# Fitting an antibody Fv to the surface of a ferredoxin

A binder at this site on an Alteromonadales ferredoxin faces a mixed chemical problem. Exposed leucine and methionine side chains lie near a loop rich in alanine and cysteine, while serines, histidine and lysines call for polar partners. An antibody must cover the oily surface without burying polar groups unpaired.

The target sequence is: MPVVKLNRSGLQVSLANNCTLSELDNAEQSELMFGCRAAACGSCAIKVVDGLENLSPKKSSENHLLDMLCMNDDTHRLACQCKLFGDITIEALE

The starting Fv is: VH: EVQLVESGGGLVQPGGSLRLSCAASGFTVDDYGMNWVRQAPGKGLEWVGFILGWLLKDTTEYSTSVKGRFTISRDNSKNTLYLQMNSLRAEDTAVYYCARLGDGFSFDFWGQGTLVTVSS VL: DIQMTQSPSSLSASVGDRVTITCRASSSDDDLHWYQQKPGKAPKLLIYDEDRLQSGVPSRFSGSGSGTDYTLTISSLQPEDFATYYCQQFDFFSRTFGQGTKLEIK

Backbone model:
């Protein structure tokens, strides 16, 4: 099972392959907030520290929203738009 | 429990104006994208427009059929979404639903709808 | 751009049948969702992101997709499943519903 490491706390959460990272809202963690879960509010924005290749590619809606937030680069994703296929290390935005 | 309750529908003449309300409970309306969707009698669903929430909370988009005539807004103190409809036409006759934007841009909760009839 | 093509437009089936409804999206890069609507009621979300079951929706409902072609499957039709089903492609560039599939008792 893929493992998500929350970089600041070191907490590790095992999630099912092909799940949405919004499943982290069901784990006992306090770092990530999932407001709209729709890529429409930016509350699920994360920085990917390691394992970016283990996430589903950005779709056009995610790219567009990240552009509007000035975050469309190689390190930022919207967690609610990510499917997980391997180990990853992430941080909430400041 | 998430609830959305539309109101303000009624009979209006072509060229007239009407304001619809969508009262939200169980969540803060400012935190979510919110949509208006309409359904003409016996017809399918048609997206009308949205207003985004949270970091993008004043960003709106409209379908081409209503752009320039309809305006979406919200009042956070009343936790209420609005649709201001101006220059109404017969083809605007429909049940109007508000819907919350959920995961993957899905519409995860809907109100019961309010009927707008545009007729002379 | 034309509305999403949904097929069939109507379908008659018996309780217990396996039912498949298809939808062609305008591009493979878009999110696709499925809704159920009963007469006089608001639509209800069934499936989001092609294959994700919404909370509270029975497991007999499933979704799948490949390229631009997507399907909603009901594995064993129940009496409460007779309704109209809509697919939806929604993002910043496409904001359309399919024309609907009316599922009727045979």
């Amino acid at each position: 099972m893929p493992v998500v490491k929350l970089n600041r706390s070191g907490l590790q959460v095992s999630l099912a392959n092909n799940c949405t990272l919004s499943e982290l809202d069901n784990a006992e963690q306090s770092e990530l907030m999932f407001g709209c879960r729709a890529a429409a509010c930016g509350s699920c924005a994360i920085k990917v520290v390691d394992g970016l290749e283990n996430l589903s590619p950005k779709k056009s809606s995610e790219n567009h929203l990240l552009d509007m937030l000035c975050m469309n680069d190689d390190t930022h994703r919207l967690a609610c738009q990510c499917k997980l296929f391997g180990d990853i290390t992430i941080e909430a935005l400041e | 429990e998430v609830q959305l309750v539309e109101s303000g529908g009624g009979l209006v003449q072509p060229g007239g104006s009407l304001r619809l309300s969508c009262a939200a409970s169980g969540f803060t309306v400012d935190d979510y994208g919110m949509n208006w969707v309409r359904q003409a009698p016996g017809k399918g669903l048609e997206w009308v427009g949205f207003i985004l929430g949270w970091l993008l909370k004043d960003t709106t988009e409209y379908s081409t059929s209503v752009k320039g005539r309809f305006t979406i807004s919200r009042d956070n103190s009343k936790n209420t979404l609005y649709l201001q409809m101006n220059s109404l036409r017969a083809e605007d006759t429909a049940v109007y639903y508000c819907a919350r934007l959920g995961d993957g841009f899905s519409f995860d909760f809907w109100g019961q709808g309010t009927l707008v009839t545009v007729s002379s | 751009d034309i509305q999403m093509t949904q097929s069939p437009s109507s379908l008659s089936a018996s309780v217990g049948d396996r039912v498949t409804i298809t939808c062609r999206a305008s591009s493979s890069d878009d999110d696709l969702h499925w809704y159920q609507q009963k007469p006089g009621k608001a639509p209800k979300l069934l499936i989001y992101d092609e294959d994700r079951l919404q909370s509270g929706v029975p497991s007999r409902f499933s979704g799948s997709g490949s390229g631009t072609d997507y399907t909603l499957t009901i594995s064993s039709l129940q009496p409460e499943d007779f309704a109209t089903y809509y697919c939806q492609q929604f993002d910043f560039f496409s904001r359309t519903f399919g024309q609907g599939t009316k599922l009727e008792i045979k």

All structures and binding changes here come from computer prediction, with none measured at the bench. HC and LC mark the binder's heavy and light chains, numbered sequentially, and residues without either label belong to the target. Each step mutates the parent sequence, meaning the best design so far.

## Step 1: HC p.Trp54Glu/p.Lys57Gly and LC p.Phe92Tyr/p.Phe93Tyr

The binder bearing these mutations is predicted to perform much like the parent sequence, which stays. HC position 54 in CDR-H2 loses Cys41 and Ser43, while HC position 57 has no stable contact either way. In CDR-L3, LC Tyr92 gives up Leu65 and Met68 but hydrogen-bonds through its backbone to Ser61, and LC Tyr93 bonds to His64. Polar gains may offset lost packing.

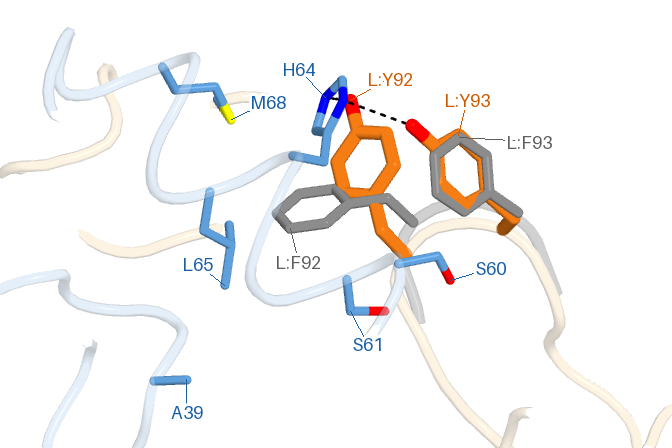
LC p.Phe92Tyr/p.Phe93Tyr near Ser61, His64 and Met68, with old side chains gray, new ones orange and target residues blue. Throughout, dashed lines are the polar contacts of just the one model drawn; the text counts only contacts that most of the models share.

## Step 2: HC p.Phe107Leu and LC p.Asp30Ala/p.Phe90Tyr

For this variant, the predicted verdict is an improved binder, and it becomes the parent sequence. LC Phe90 only grazes Ser61, whereas tyrosine lies against Ser60, Ser61 and His64. In CDR-L1, LC Ala30 adds a backbone hydrogen bond to Lys59, and HC position 107 remains out of contact. A closer light-chain fit plausibly explains the gain.

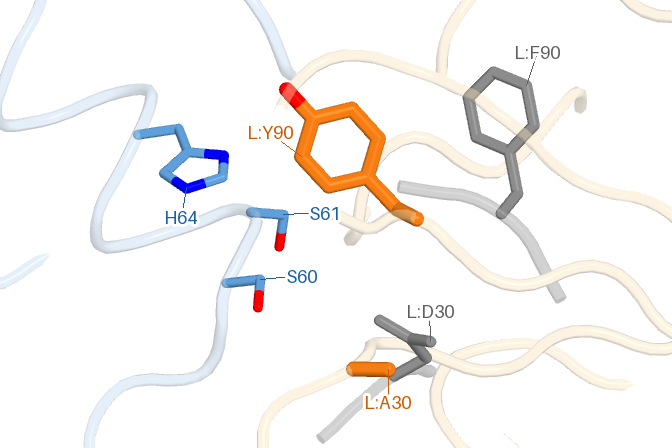
LC p.Asp30Ala/p.Phe90Tyr beside Ser60, Ser61 and His64.

## Step 3: HC p.Asp31Ser/p.Gly33Ala/p.Leu101Val and LC p.Asp31Tyr

Judged against the parent sequence, this set confers diminished predicted binding and is dropped. LC Asp31 hydrogen-bonds to the backbone of Ser60 and Ser61 and to the Ser61 hydroxyl, a natural role for a small carboxylate. Tyrosine trades that network for a bond to Gln81, probably a poor exchange. HC position 31 loses Arg37, HC Ala33 meets Ala40, and HC position 101 moves from Ala39 to Ala38.

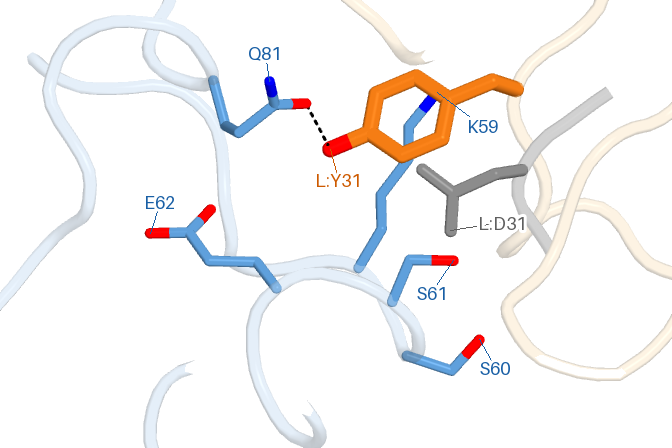
LC p.Asp31Tyr with Lys59, Ser60, Ser61 and Gln81.

## Step 4: HC p.Tyr32Lys/p.Gly33Phe/p.Leu55Phe

Predicted affinity following these mutations turns out lower, so the parent sequence stands. In CDR-H1, HC Lys32 loses the tyrosine's contact with Arg37 and HC Phe33 reaches Leu65, while HC Phe55 retains Leu69. The binder shifts, perhaps to accommodate the new rings, and CDR-L1 loses hydrogen bonds to Ser60 and Ser61.

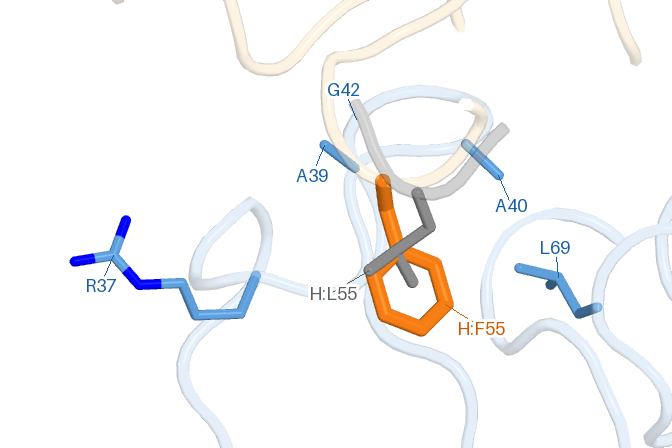
HC p.Leu55Phe with Ala40, Gly42 and Leu69.

## Step 5: HC p.Leu55Val/p.Asp103Ile and LC p.Asp31Tyr/p.Asp49Gly

The binder carrying this set is predicted to fall far below the parent sequence and is discarded. It cannot be placed reliably, so its contacts are unknown. In the parent sequence, HC Leu55 meets Leu69, HC Asp103 and LC Asp49 skim Gln81, and LC Asp31 holds the serines. Removing three carboxylates may leave too little to orient the binder.

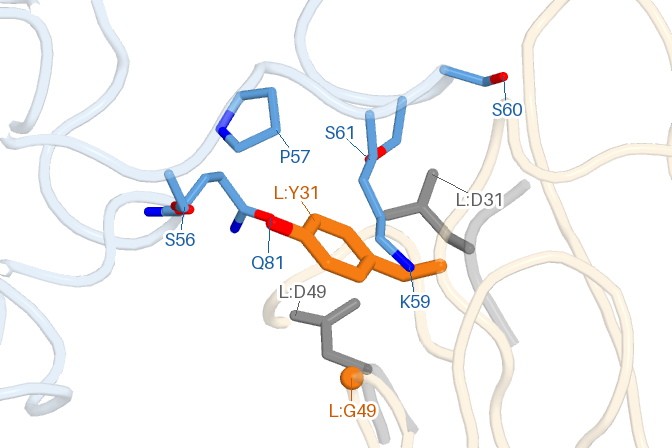
LC p.Asp31Tyr/p.Asp49Gly, overlaid on the earlier pose, near Lys59, Ser61 and Gln81.

## Step 6: HC p.Leu101Pro/p.Gly102Tyr/p.Gly104Ser and LC p.Phe93Arg

The computed verdict here is an impaired binder, which is not kept. In CDR-H3, HC Tyr102 gains Arg37, but HC Pro101 loses Ala39 and HC Ser104 makes only glancing contact. LC Arg93 abandons His64. Adding proline while removing glycines restricts the backbone, which may hinder the loop's fit.

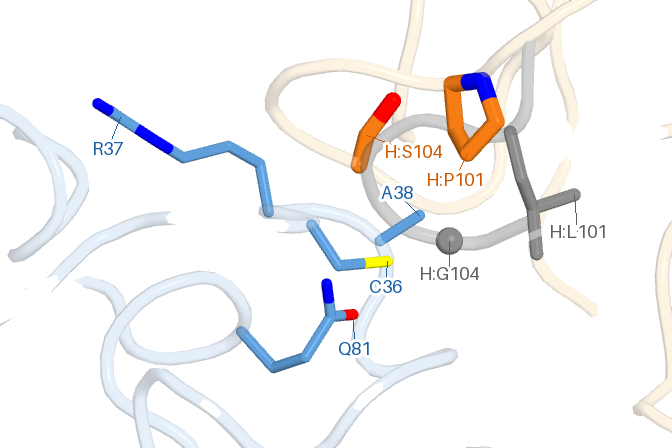
HC p.Leu101Pro/p.Gly104Ser near Arg37, Ala38 and Gln81, with the earlier binder overlaid on the new pose.

## Step 7: HC p.Trp54Glu/p.Leu55Ala/p.Leu101Ile and LC p.Phe93Gln

Relative to the parent sequence, these mutations confer improved predicted binding and are carried forward. HC Glu54 gives up the tryptophan's contacts with Ala40 and Ser43, HC position 55 exchanges Leu69 for Cys41, and HC Ile101 only brushes Ala39. LC Gln93 keeps His64. Elsewhere, HC Thr59 gains Met68, and backbone hydrogen bonds join HC Gly104 to Gln81 and LC Ser28 to Lys59. A slimmer CDR-H2 may let other loops settle.

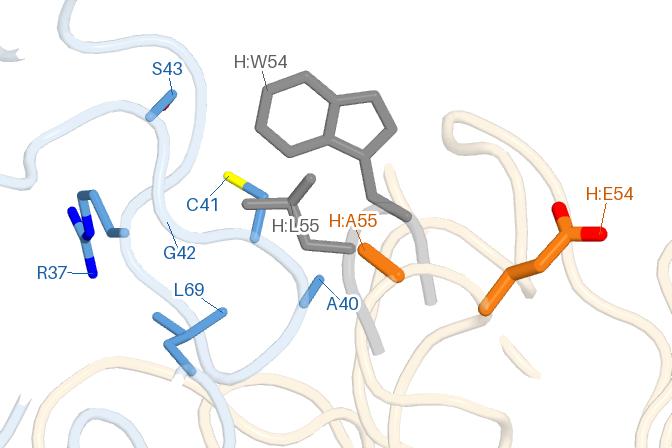
HC p.Trp54Glu/p.Leu55Ala beside Ala40, Cys41, Ser43 and Leu69.

## Step 8: HC p.Asp31Gln/p.Phe50Tyr and LC p.Tyr48Phe/p.Glu50Tyr

Modelled affinity turns out far lower, and the parent sequence remains. LC Glu50 in CDR-L2 forms a salt bridge with Lys59 that neutral tyrosine cannot replace, and backbone bonds to Lys59, Ser60 and Gln81 also disappear. These losses seem the likelier cause, since HC positions 31 and 50 and LC framework position 48 have little or no contact either way.

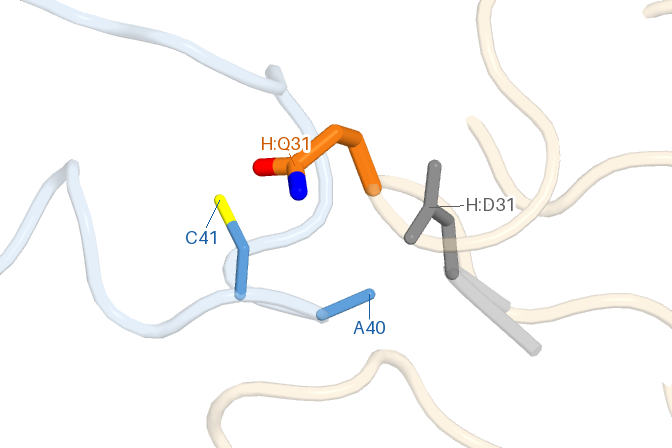
HC p.Asp31Gln beside Ala40 and Cys41.

## Step 9: HC p.Gly33Ser/p.Gly53Phe/p.Ile101Glu/p.Asp103Asn

This binder is expected to underperform the parent sequence by a wide margin and is set aside. HC Phe53 spreads across Ala40, Cys41, Gly42 and Leu65, where glycine makes only slight contact. However, the binder moves, HC Asn103 lacks the aspartate's bond to Gln81, and CDR-L1 loses backbone bonds. HC Ser33 and HC Glu101 merely graze Ala40. Local packing apparently comes at the expense of the wider fit.

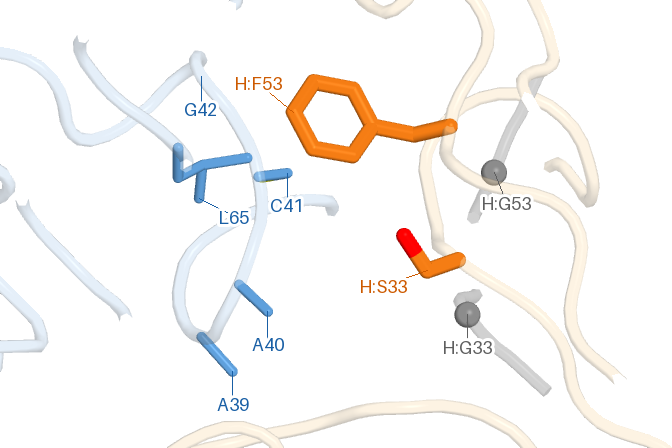
HC p.Gly33Ser/p.Gly53Phe with Ala40, Cys41, Gly42 and Leu65.

## Step 10: HC p.Asp103Glu/p.Phe105Trp/p.Asp108Ser and LC p.Glu50Met

The prediction for this variant is a severely impaired binder, leaving the parent sequence in place. HC Glu103 swaps the Gln81 bond for contact with Arg37. HC Trp105 bonds to the Ala39 backbone but loses Leu65, and HC position 108 stays out of contact. LC Met50 forfeits the Lys59 salt bridge, again suggesting that charge matters there.

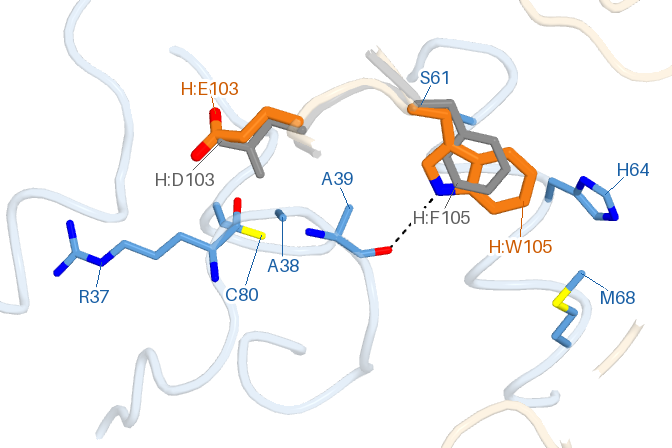
HC p.Asp103Glu/p.Phe105Trp among Arg37, Ala39, Ser61 and His64.

## Step 11: HC p.Gly53Ser/p.Ile101Asn and LC p.Phe92Glu

Against the parent sequence, this combination confers greatly diminished predicted binding and is dropped. HC Ser53 hydrogen-bonds to the backbone of Gly42 and Ser43, while HC Asn101 stays marginal. LC position 92 goes from grazing Ser60 to bonding with it and meeting His64. Yet the binder shifts and loses bonds to Gln81 and Lys83, which may outweigh these gains.

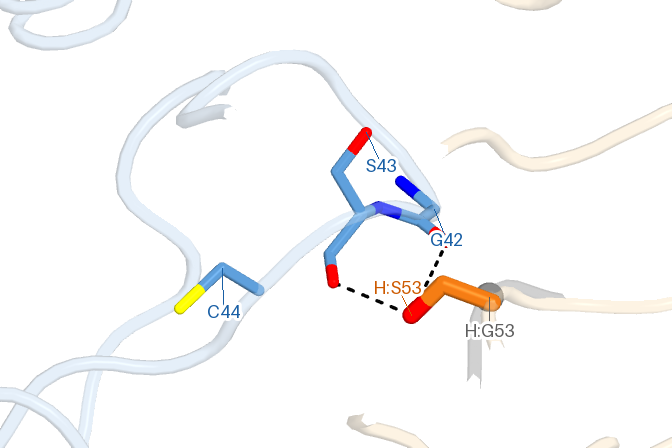
HC p.Gly53Ser near Gly42, Ser43 and Cys44, with the earlier binder overlaid on the new pose.

## Step 12: HC p.Gly53Ser/p.Ile101Asn and LC p.Asp91Leu/p.Arg95Thr

Predicted affinity turns out higher, making this the new parent sequence. HC Ser53 now bonds to the Ala40 backbone, and HC Asn101 and LC Thr95 make no lasting contact. LC Leu91 loses the aspartate's bond to Ser60, but LC Ala30 bonds to Lys59 and LC Asp49 to Gln81. The heavy-chain mutations match step 11, so the opposite outcomes trace to the differences in CDR-L3.

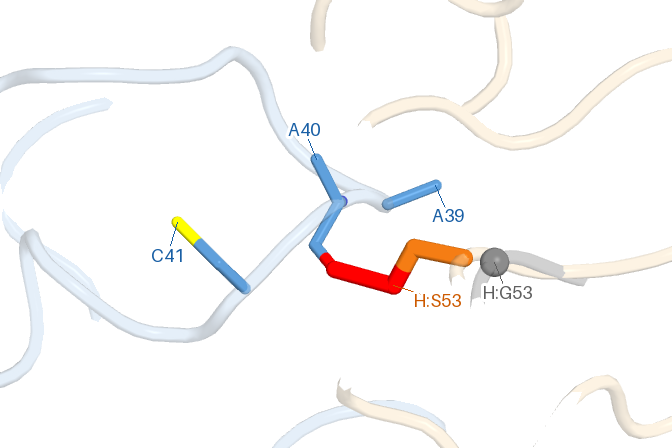
HC p.Gly53Ser beside Ala39, Ala40 and Cys41.

## Step 13: HC p.Gly33Leu/p.Leu56Lys/p.Phe105Gln and LC p.Asp49Gly

The binder with these mutations is predicted to fare far worse than the parent sequence and is discarded. No dependable complex emerges. In the parent sequence, HC Leu56 covers Ala40, Met68 and Leu69, and HC Phe105 covers Ser61 and Leu65, largely oily surfaces that probably suit lysine and glutamine poorly. The set also removes the LC Asp49 side chain near Gln81 and adds bulk at the noncontacting HC Gly33.

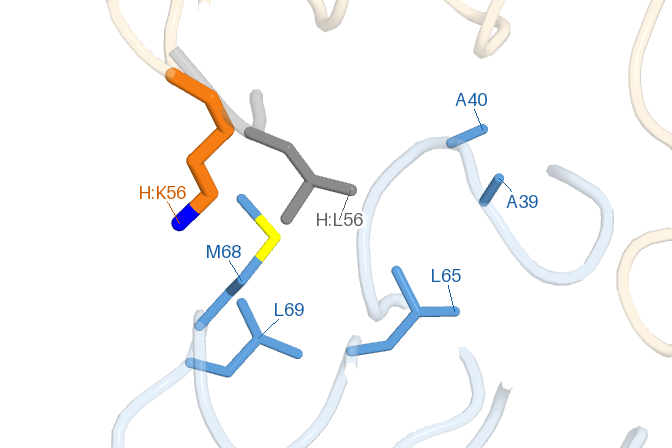
HC p.Leu56Lys, overlaid on the earlier pose, near Ala40, Met68 and Leu69.

## Step 14: HC p.Leu56Phe/p.Asn101Leu and LC p.Glu50Asp/p.Gln93Gly

The modelled verdict is an impaired binder, so the parent sequence stays. HC Phe56 extends the leucine's contacts to Cys41 and Leu65, and HC Leu101 brushes Ala38. LC Gly93 nearly loses His64. LC Asp50 keeps the Lys59 salt bridge but not the one to Lys83, suggesting that glutamate's extra reach is useful.

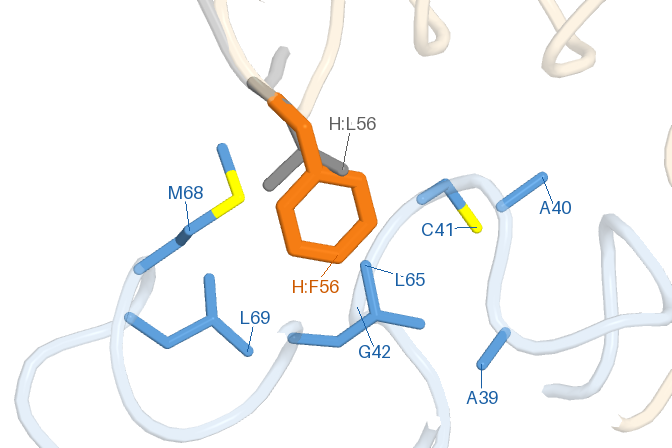
HC p.Leu56Phe among Ala40, Cys41, Leu65, Met68 and Leu69.

## Step 15: HC p.Leu52Val/p.Thr59Leu and LC p.Asp31Ser/p.Arg52Tyr

Compared with the parent sequence, this set confers sharply diminished predicted binding and is not retained. Its position on the target is too uncertain to assign contacts. HC Leu52 and HC Thr59 normally meet Met68, LC Asp31 holds the serines, and LC Arg52 bonds to Thr20 and the Asn18 backbone. Any of these changes could be responsible.

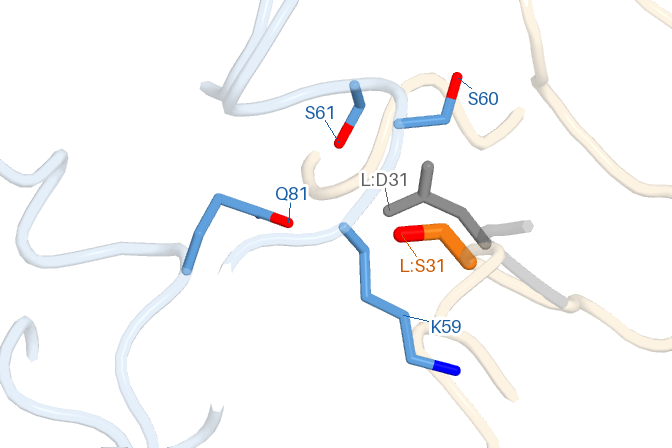
LC p.Asp31Ser, overlaid on the earlier pose, near Ser60 and Ser61.

## Step 16: HC p.Lys57Gly/p.Asp58Tyr/p.Phe105Leu

Computed affinity turns out essentially unchanged, and the parent sequence is kept. HC positions 57 and 58 have no stable contact before or after. HC Leu105 retains Ser61 while losing Leu65, so an aromatic ring appears dispensable here.

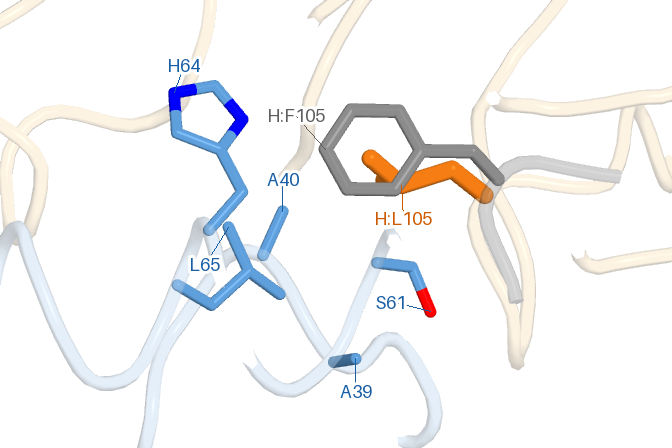
HC p.Phe105Leu beside Ser61, His64 and Leu65.

## Step 17: HC p.Gly104His and LC p.Ser28Asp/p.Asp31Glu/p.Tyr90Asn

This binder is predicted to underperform the parent sequence badly and is dropped. HC His104 gains packing against Gln81, but LC Asp28 loses the backbone bond to Lys59. LC Glu31 still bonds to Ser61 yet no longer holds the serine backbone, and LC Asn90 loses the tyrosine's bonds to Ser60 and His64. New salt bridges from LC Asp49 to Lys59 and Lys83 apparently cannot compensate.

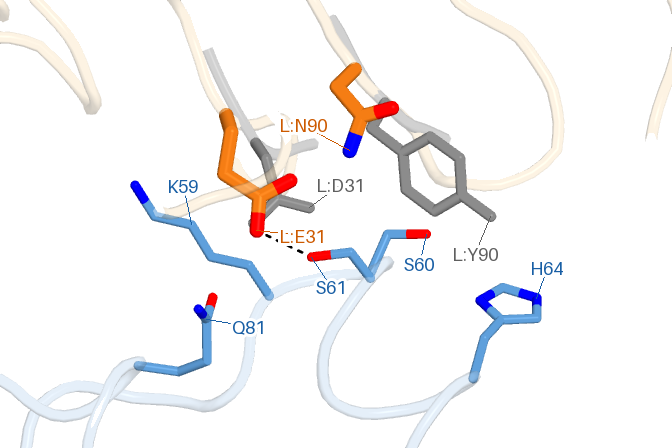
LC p.Asp31Glu/p.Tyr90Asn with Lys59, Ser60, Ser61 and His64.

## What the target asks of a binder

The best design comes from step 12 and includes the mutations of steps 2 and 7. It is predicted to bind far better than the starting Fv, with a confidently modelled interface.

Its sequence is: VH: EVQLVESGGGLVQPGGSLRLSCAASGFTVDDYGMNWVRQAPGKGLEWVGFILSEALKDTTEYSTSVKGRFTISRDNSKNTLYLQMNSLRAEDTAVYYCARNGDGFSLDFWGQGTLVTVSS VL: DIQMTQSPSSLSASVGDRVTITCRASSSDADLHWYQQKPGKAPKLLIYDEDRLQSGVPSRFSGSGSGTDYTLTISSLQPEDFATYYCQQYLFQSTTFGQGTKLEIK

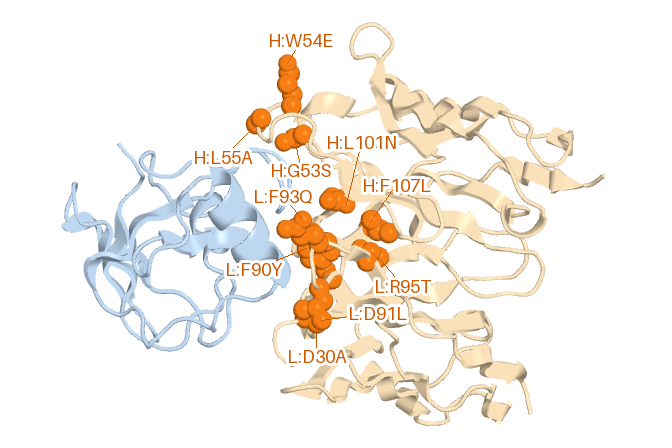
The final complex, with the target pale blue, the binder pale orange and side chains that differ from the start as orange spheres.

Because mutations arrive in groups, single-position preferences remain inferences. The predictions favor a precise polar fit from Lys59 to His64: short LC Asp31 for the serines, LC Tyr90 for Ser60 and His64, and backbone bonds from LC positions 28 to 30. In CDR-L2, they favor LC Asp49 for Gln81, LC Glu50 and LC Asp51 for the lysines, and LC Arg52 for Asn18 and Thr20.

On the heavy chain, they favor modest side chains, with HC Leu52, HC Leu56 and HC Thr59 over the Met68 patch. Small HC Ser53 and HC Asp103 bond to the backbone of Ala40 and Ala38, respectively, and HC position 105 accepts phenylalanine or leucine.

They disfavor sets that replace LC Asp31 or HC Asp103, neutralize LC Glu50, enlarge HC Gly33 or put a charge at HC position 56. Throughout, the predictions favor preserving the light chain's polar network over adding bulk for local contact.